Side-chain changes in a minibinder designed against a DinB family protein

The target is a DinB family protein from a Nitrospirota bacterium.

Target sequence: MPTFEGTKLSESIRAKTSEMRTLCSTMSEETASRAPAGRWSPKQIISHLCGPDGIGFMPALRSILELDTPLLDITAEDPFFTERRSRMPMKDLLAEFEQEYLLMADLIAAATEEDLARKARIPLFKDTPLGENPTLATFVGALGEWHMDFHMNHMKEILQAVGTEGGKAS

Starting minibinder sequence: SNERNMPPEKLREHQIRVRVYIRELESLIEYLRGKGKLSEDDLRRLNAMIERAKERLERLKRYLAQ

Folding the sequences together gives this model.
């Protein structure tokens, strides 16, 4: 049985995903590839949100549904910006990003109450209020809502910085 | 990892990654504070994580300066 919590979280993730795509939809490839001094480029931000190249976050999320408290050894600081991703046009990288987060939204929308309560072990979260053993609902909320909001603001800051250096940020 | 021996390009990449991480933690504090969900223990723990990350950032800066 789908849940109200899972449905609302899915709707939120879809809306935020669409907002990020809209924010990035008009930038030139030059803008998307430009890293202001000491900062990430727009493509690096999107790459970070996609997760490990060729893997994403969906296998980790599915493992929570399939295993009892799986260990997820998540790296917080990695942009995952491989040579393959550096060569991708931004429009293709945005499509990969959208596919990942729409799959995440589908997963959480279909989750039962029991599914939402299933836990992972995430050592990265040990000293945070999320806790080392977050539920699926907590982890998806952190990834798809809070982390997305953070990087959406991050993207806005970068676009403004790139705009003042060589073009107008939208 | 053996950060002292990284090429300068890798040291610069890692500095950027650490700066992003620090900002994420600061953002998490502000988010939770706005929700009224940040205990004194949580704040102490998050600040400790931030301080360790700042120490790593300073080490990376020193290695790059050599």
């Amino acid at each position: 049985m789908p849940t109200f919590e899972g449905t609302k979280l899915s709707e939120s993730i879809r809306a935020k995903t669409s907002e990020m795509r809209t924010l990035c939809s008009t930038m030139s490839e030059e803008t998307a590839s430009r890293a202001p001094a000491g900062r990430w480029s727009p493509k690096q931000i999107i790459s970070h949100l996609c997760g490990p190249d060729g893997i994403g976050f969906m296998p980790a999320l599915r493992s929570i549904l399939e295993l009892d408290t799986p260990l997820l050894d998540i790296t917080a600081e990695d942009p995952f910006f491989t040579e393959r991703r550096s060569r991708m046009p931004m429009k293709d990288l945005l499509a990969e990003f959208e596919q990942e987060y729409l799959l995440m939204a589908d997963l959480i929308a279909a989750a039962t109450e029991e599914d939402l309560a299933r836990k992972a072990r995430i050592p990265l979260f040990k000293d945070t209020p999320l806790g080392e053993n977050p539920t699926l609902a907590t982890f998806v909320g952190a990834l798809g809502e809070w982390h997305m909001d953070f990087h959406m603001n991050h993207m806005k800051e970068i676009l403004q910085a790139v705009g003042t250096e060589g073009g107008k940020a939208s | 990892s053996n950060e002292r021996n990284m090429p300068p390009e890798k040291l610069r990449e890692h500095q950027i990654r650490v700066r992003v991480y620090i900002r994420e933690l600061e953002s998490l504090i502000e988010y939770l504070r706005g929700k009224g969900k940040l205990s004194e223990d949580d704040l102490r723990r998050l600040n400790a994580m931030i301080e360790r990350a700042k120490e790593r950032l300073e080490r990376l800066k020193r290695y790059l300066a050599q």

All structures and effects described here are computed rather than measured, with each design judged at its predicted binding interface.

The binder mutation R17W, in the first helix, is predicted to tighten binding. The original arginine lies against the target's loop residues E77, D78 and P79. Tryptophan keeps these contacts and also reaches the target's W40, so its broad ring probably helps by spanning two loops and covering more nonpolar surface. This variant becomes the working design.

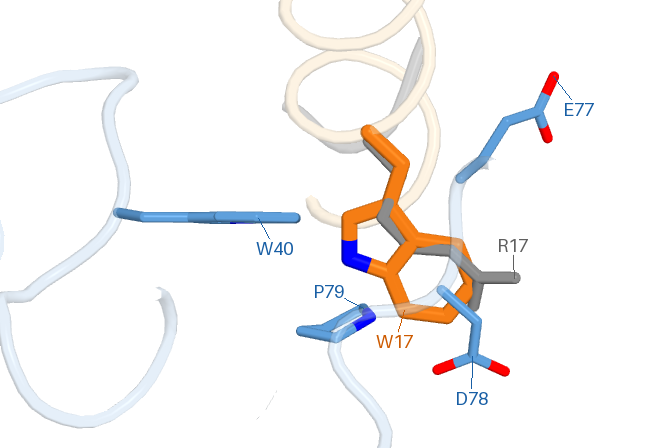
R17W beside the target's W40, E77, D78 and P79, with the old side chain in gray, the new one in orange and target residues in blue. Dashes in these pictures mark polar contacts in a single prediction; a bond that most other predictions lack is treated as absent in the text.

D42Y, in the binder's second helix, has a negative predicted effect. The aspartate rests on the target's P129, and tyrosine touches T128 as well. The contacts do not explain why this added reach comes at a cost, and D42 is retained.

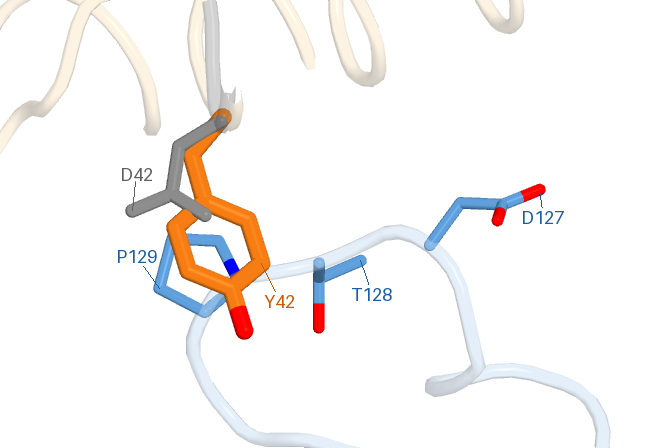
D42Y with the target's D127, T128 and P129.

With Y21F in the first helix, predicted binding is essentially unchanged. Both rings sit against the target's A76 and E77, and phenylalanine also meets L124. The hydroxyl therefore seems dispensable, but removing it brings no clear benefit, so the working design keeps Y21.

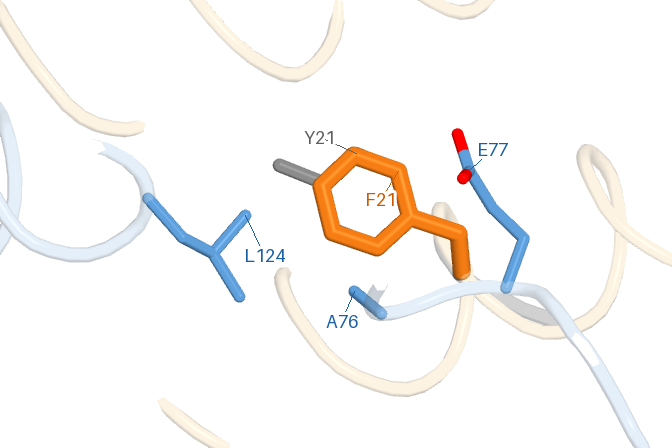
Y21F with the target's A76, E77 and L124.

D42H comes out level with the working design in the prediction. Histidine adds the target's T128 to the existing P129 contact, while the binder's R45 gains a salt bridge with D127 and a hydrogen bond to the K126 backbone. However, the binder's L46 loses P129 and its M49 loses T128. These gains and losses may cancel, and the mutation is not adopted.

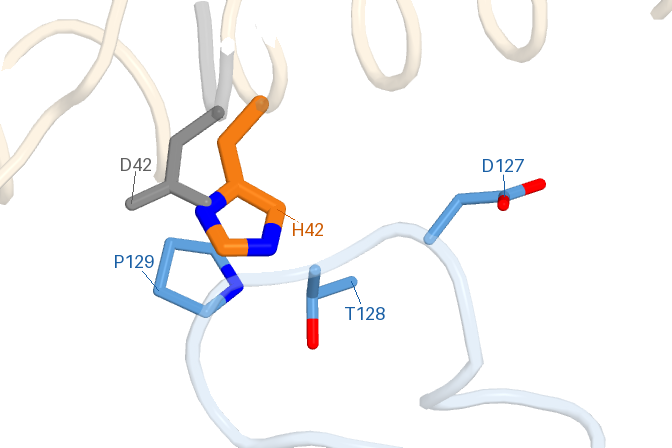
D42H with the target's D127, T128 and P129.

The Y31V variant is predicted to bind much more weakly. Tyrosine at this first-helix position packs against the target's W146, whereas valine makes no lasting contact, and the binder's R23 also comes away from F150. A short, branched side chain apparently cannot replace the ring, whose support may extend along the helix. Y31 stays.

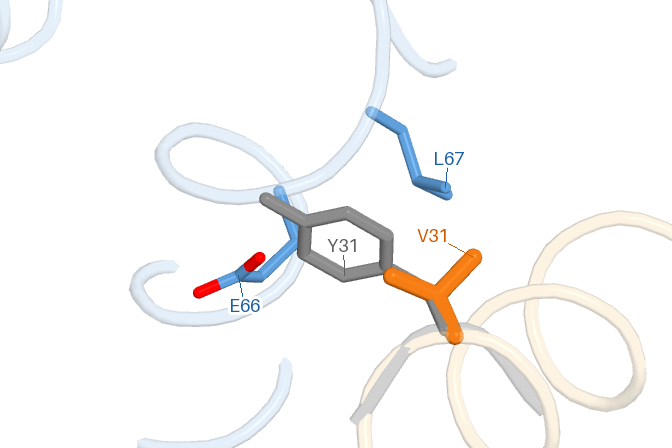
Y31V, with the old binder laid onto the new pose and the target's E66 and L67 drawn.

M49Y, in the second helix, comes out behind in the prediction. Methionine and tyrosine both lie against the target's D127 and T128, so the ring finds no new partner. These unchanged contacts offer no reason for the decline, and methionine remains.

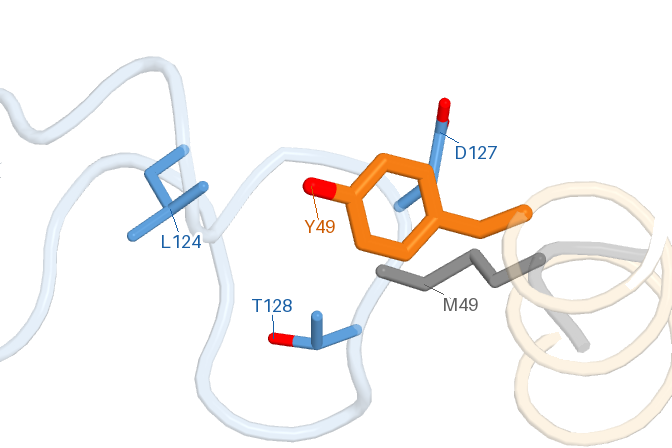
M49Y with the target's L124, D127 and T128.

For H14R, in the first helix, the predicted effect is positive. Histidine has no consistent contact with the target, and arginine only grazes its E77. A positive charge near the acidic E77 and D78 could be favorable, although no salt bridge is seen and so light a touch leaves the cause uncertain. R14 joins W17 in the working design.

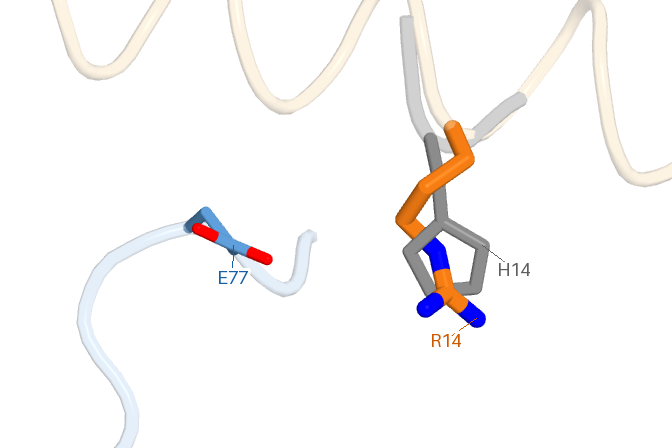
H14R with the target's E77.

R23Y is predicted to weaken binding sharply. In the first helix, R23 packs against the target's F150 and forms a salt bridge with E157, despite lying near the similarly charged R39. Tyrosine loses the bridge and only brushes F150, and the binder's I16 loses its contact with W40. The rigid ring may fit poorly where a flexible chain could lie along F150, disturbing nearby packing. The working design keeps R23.

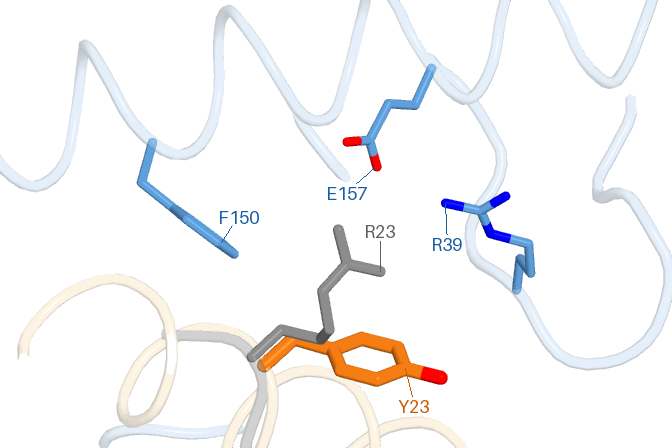
R23Y with the target's R39, F150 and E157.

The R56H variant falls far behind in the prediction. Arginine reaches from the second helix to form a salt bridge with the target's E77, while histidine holds no stable contact. Being shorter and mostly uncharged, histidine presumably cannot maintain this link to the acidic loop, and R56 is kept.

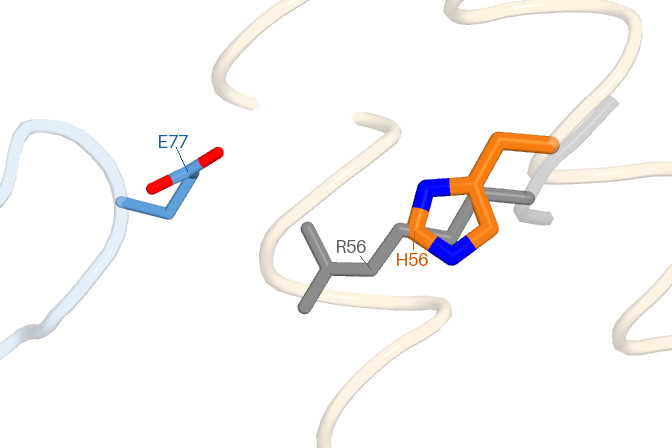
R56H with the target's E77.

With S27D, the binder is predicted to bind more weakly. Serine at this first-helix position hydrogen-bonds to the target's W146 and packs against F150, and aspartate does both as well. The penalty may come from placing a charge against aromatic side chains, where it would give up some favorable interaction with water. Serine stays in place.

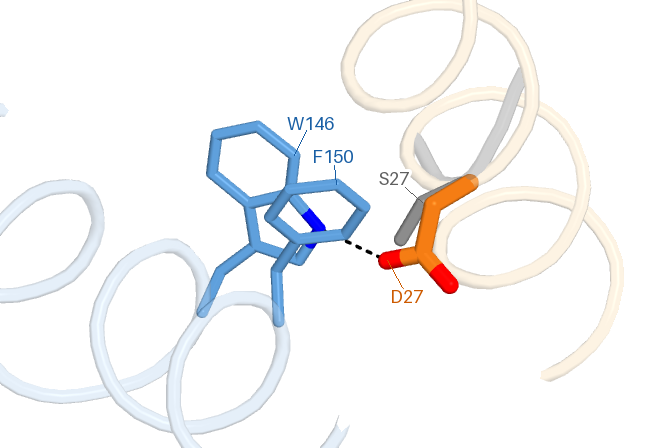
S27D with the target's W146 and F150.

L32F has a large positive predicted effect. From the first helix, leucine touches the target's P129, and phenylalanine extends that contact to L130. The binder's L28 also gains L130, and its R45 forms a salt bridge with D127. The larger nonpolar side chain seems to fill the space against this loop and settle it against both binder helices. F32 is carried forward alongside R14 and W17.

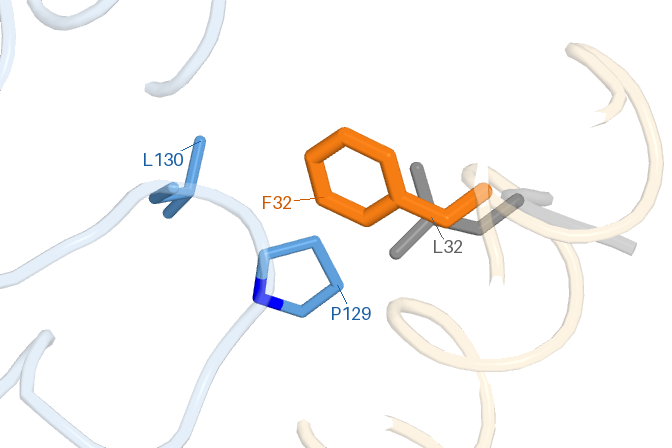
L32F with the target's P129 and L130.

One helical turn away, L28Y is predicted to make binding far weaker. Leucine fits among the target's T128, L130 and W146, but tyrosine retains only W146, and the binder's M49 loses T128. This space probably suits a compact aliphatic group, with a long, polar-tipped ring disrupting the fit against the loop. L28 is retained.

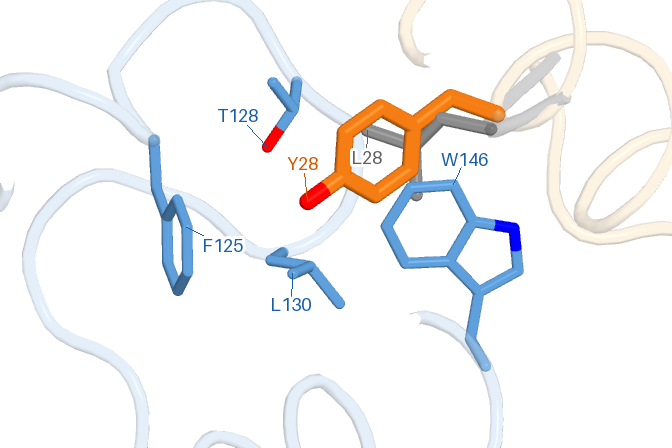
L28Y with the target's F125, T128, L130 and W146.

The predicted effect of E24L, in the first helix, is negative. Glutamate hydrogen-bonds to the target's H48, H147 and H151 while packing against W146 and F150. Leucine preserves the packing but cannot make the hydrogen bonds, likely leaving the histidines without a polar partner. The binder's W17 also loses D78, and its R45 loses the salt bridge with D127. The working design keeps E24.

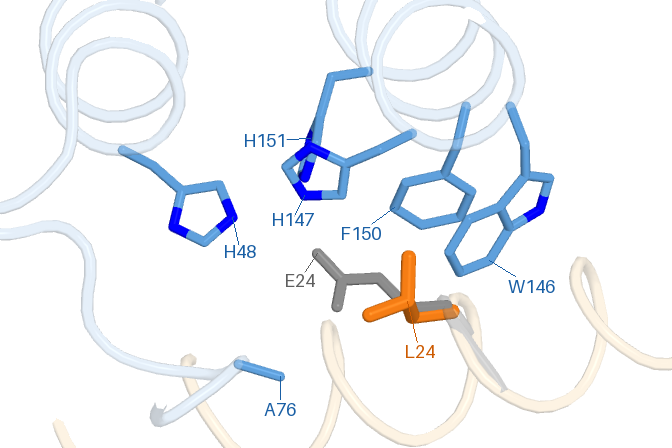
E24L with the target's H48, A76, W146, H147, F150 and H151.

D42Y, now tested with R14 and F32 present, makes little difference to predicted binding. Tyrosine contacts the target's D127, T128 and P129, where aspartate touches only P129, but the binder's L46 loses P129. The earlier penalty does not recur, yet no replacement tried here turns wider contact into an advantage, and D42 remains.

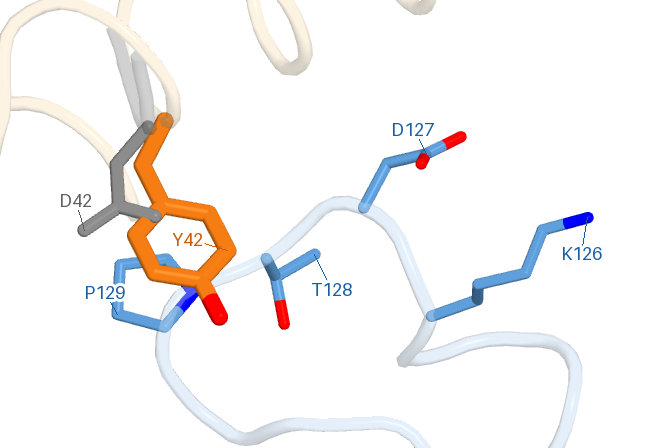
D42Y with the target's K126, D127, T128 and P129.

The W17F variant is predicted to bind more weakly. Phenylalanine still meets the target's W40, E77 and P79, but lacks tryptophan's contact with D78. Since arginine reaches D78 but misses W40, tryptophan's advantage over both plausibly lies in covering the whole patch. W17 is kept.

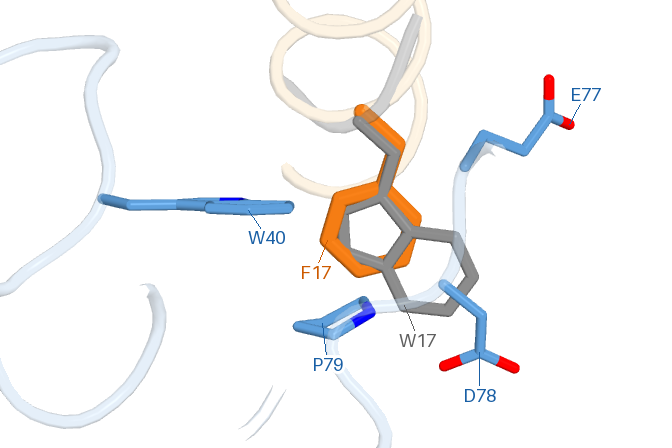
W17F with the target's W40, E77, D78 and P79.

R23Q leaves the prediction about where it was. Glutamine maintains the packing against the target's F150, giving up both the salt bridge with E157 and the repulsive approach to R39, effects that may offset each other. Although the working design has changed since R23Y, this suggests that tyrosine's poor fit mattered more than the lost charge. R23 stays.

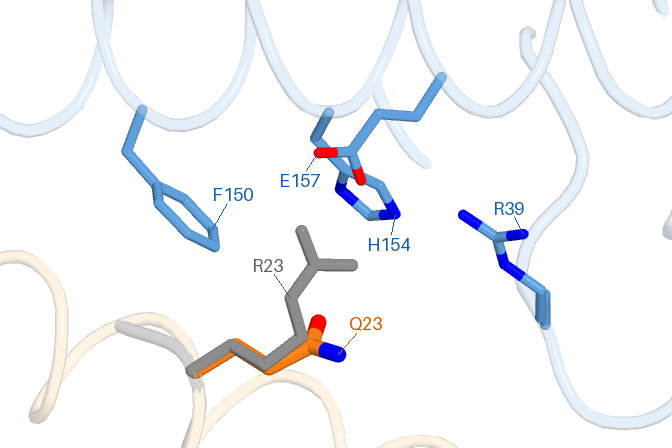
R23Q with the target's R39, F150, H154 and E157.

When M49Y is made in the design carrying R14 and F32, its predicted effect is neutral. Tyrosine again matches methionine's contacts with the target's D127 and T128, while the binder's R45 stops packing against D127. The contacts do not show why it is tolerated now, but it helps in neither setting and is not adopted.

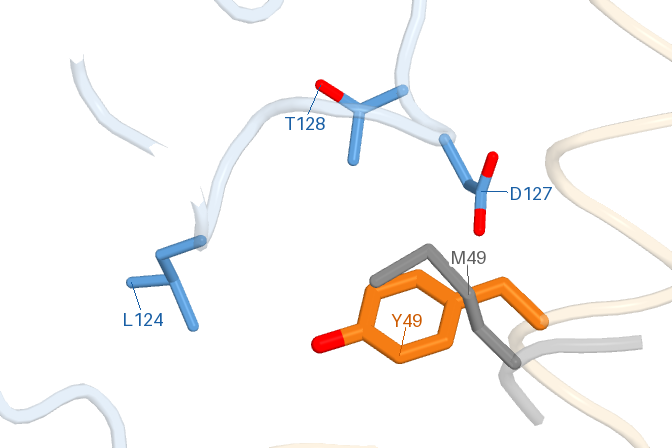
M49Y with the target's L124, D127 and T128.

The best design overall carries H14R, R17W and L32F. It is predicted to bind much more tightly than the starting minibinder, and its interface is modelled with confidence.

Final minibinder sequence: SNERNMPPEKLRERQIWVRVYIRELESLIEYFRGKGKLSEDDLRRLNAMIERAKERLERLKRYLAQ

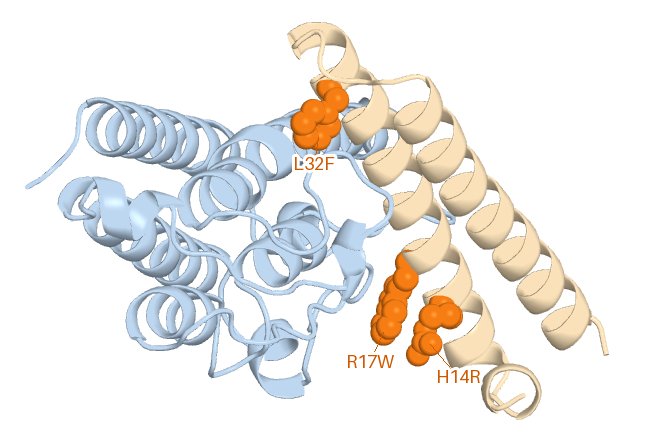
The whole final complex, with the target in pale blue, the binder in pale orange and the side chains that differ from the start as orange spheres.

Against this target, the predictions favor a first helix that places large aromatic side chains at either end of a more closely fitted center. At one end, binder position 17 does best with tryptophan, spanning the target's W40 and the E77 to P79 loop. At the other, tyrosine at 31 packs against the target's W146, and phenylalanine at 32 covers P129 and L130. Between them, the preferred binder residues are glutamate at 24 for the target's H48, H147 and H151, a small neutral serine at 27 beside W146 and F150, and leucine at 28. Position 23 accepts the flexible, polar arginine or glutamine, and position 21 accepts tyrosine or phenylalanine. The binder's I16 and V20 also pack against the target's W40, though neither was varied.

Near the target's E77, the predictions favor arginine at binder position 56, where it forms a salt bridge, and at 14, where its role is less clear. The second helix also meets the target's D127 to P129 loop through D42, R45, L46 and M49, but rings at 42 or 49 bring no predicted gain. The changes to avoid are shortening the side chains at 17, 31 or 56, putting a bulky tyrosine at 23 or 28, adding a negative charge at 27, and exchanging the hydrogen bonds of 24 for nonpolar packing alone.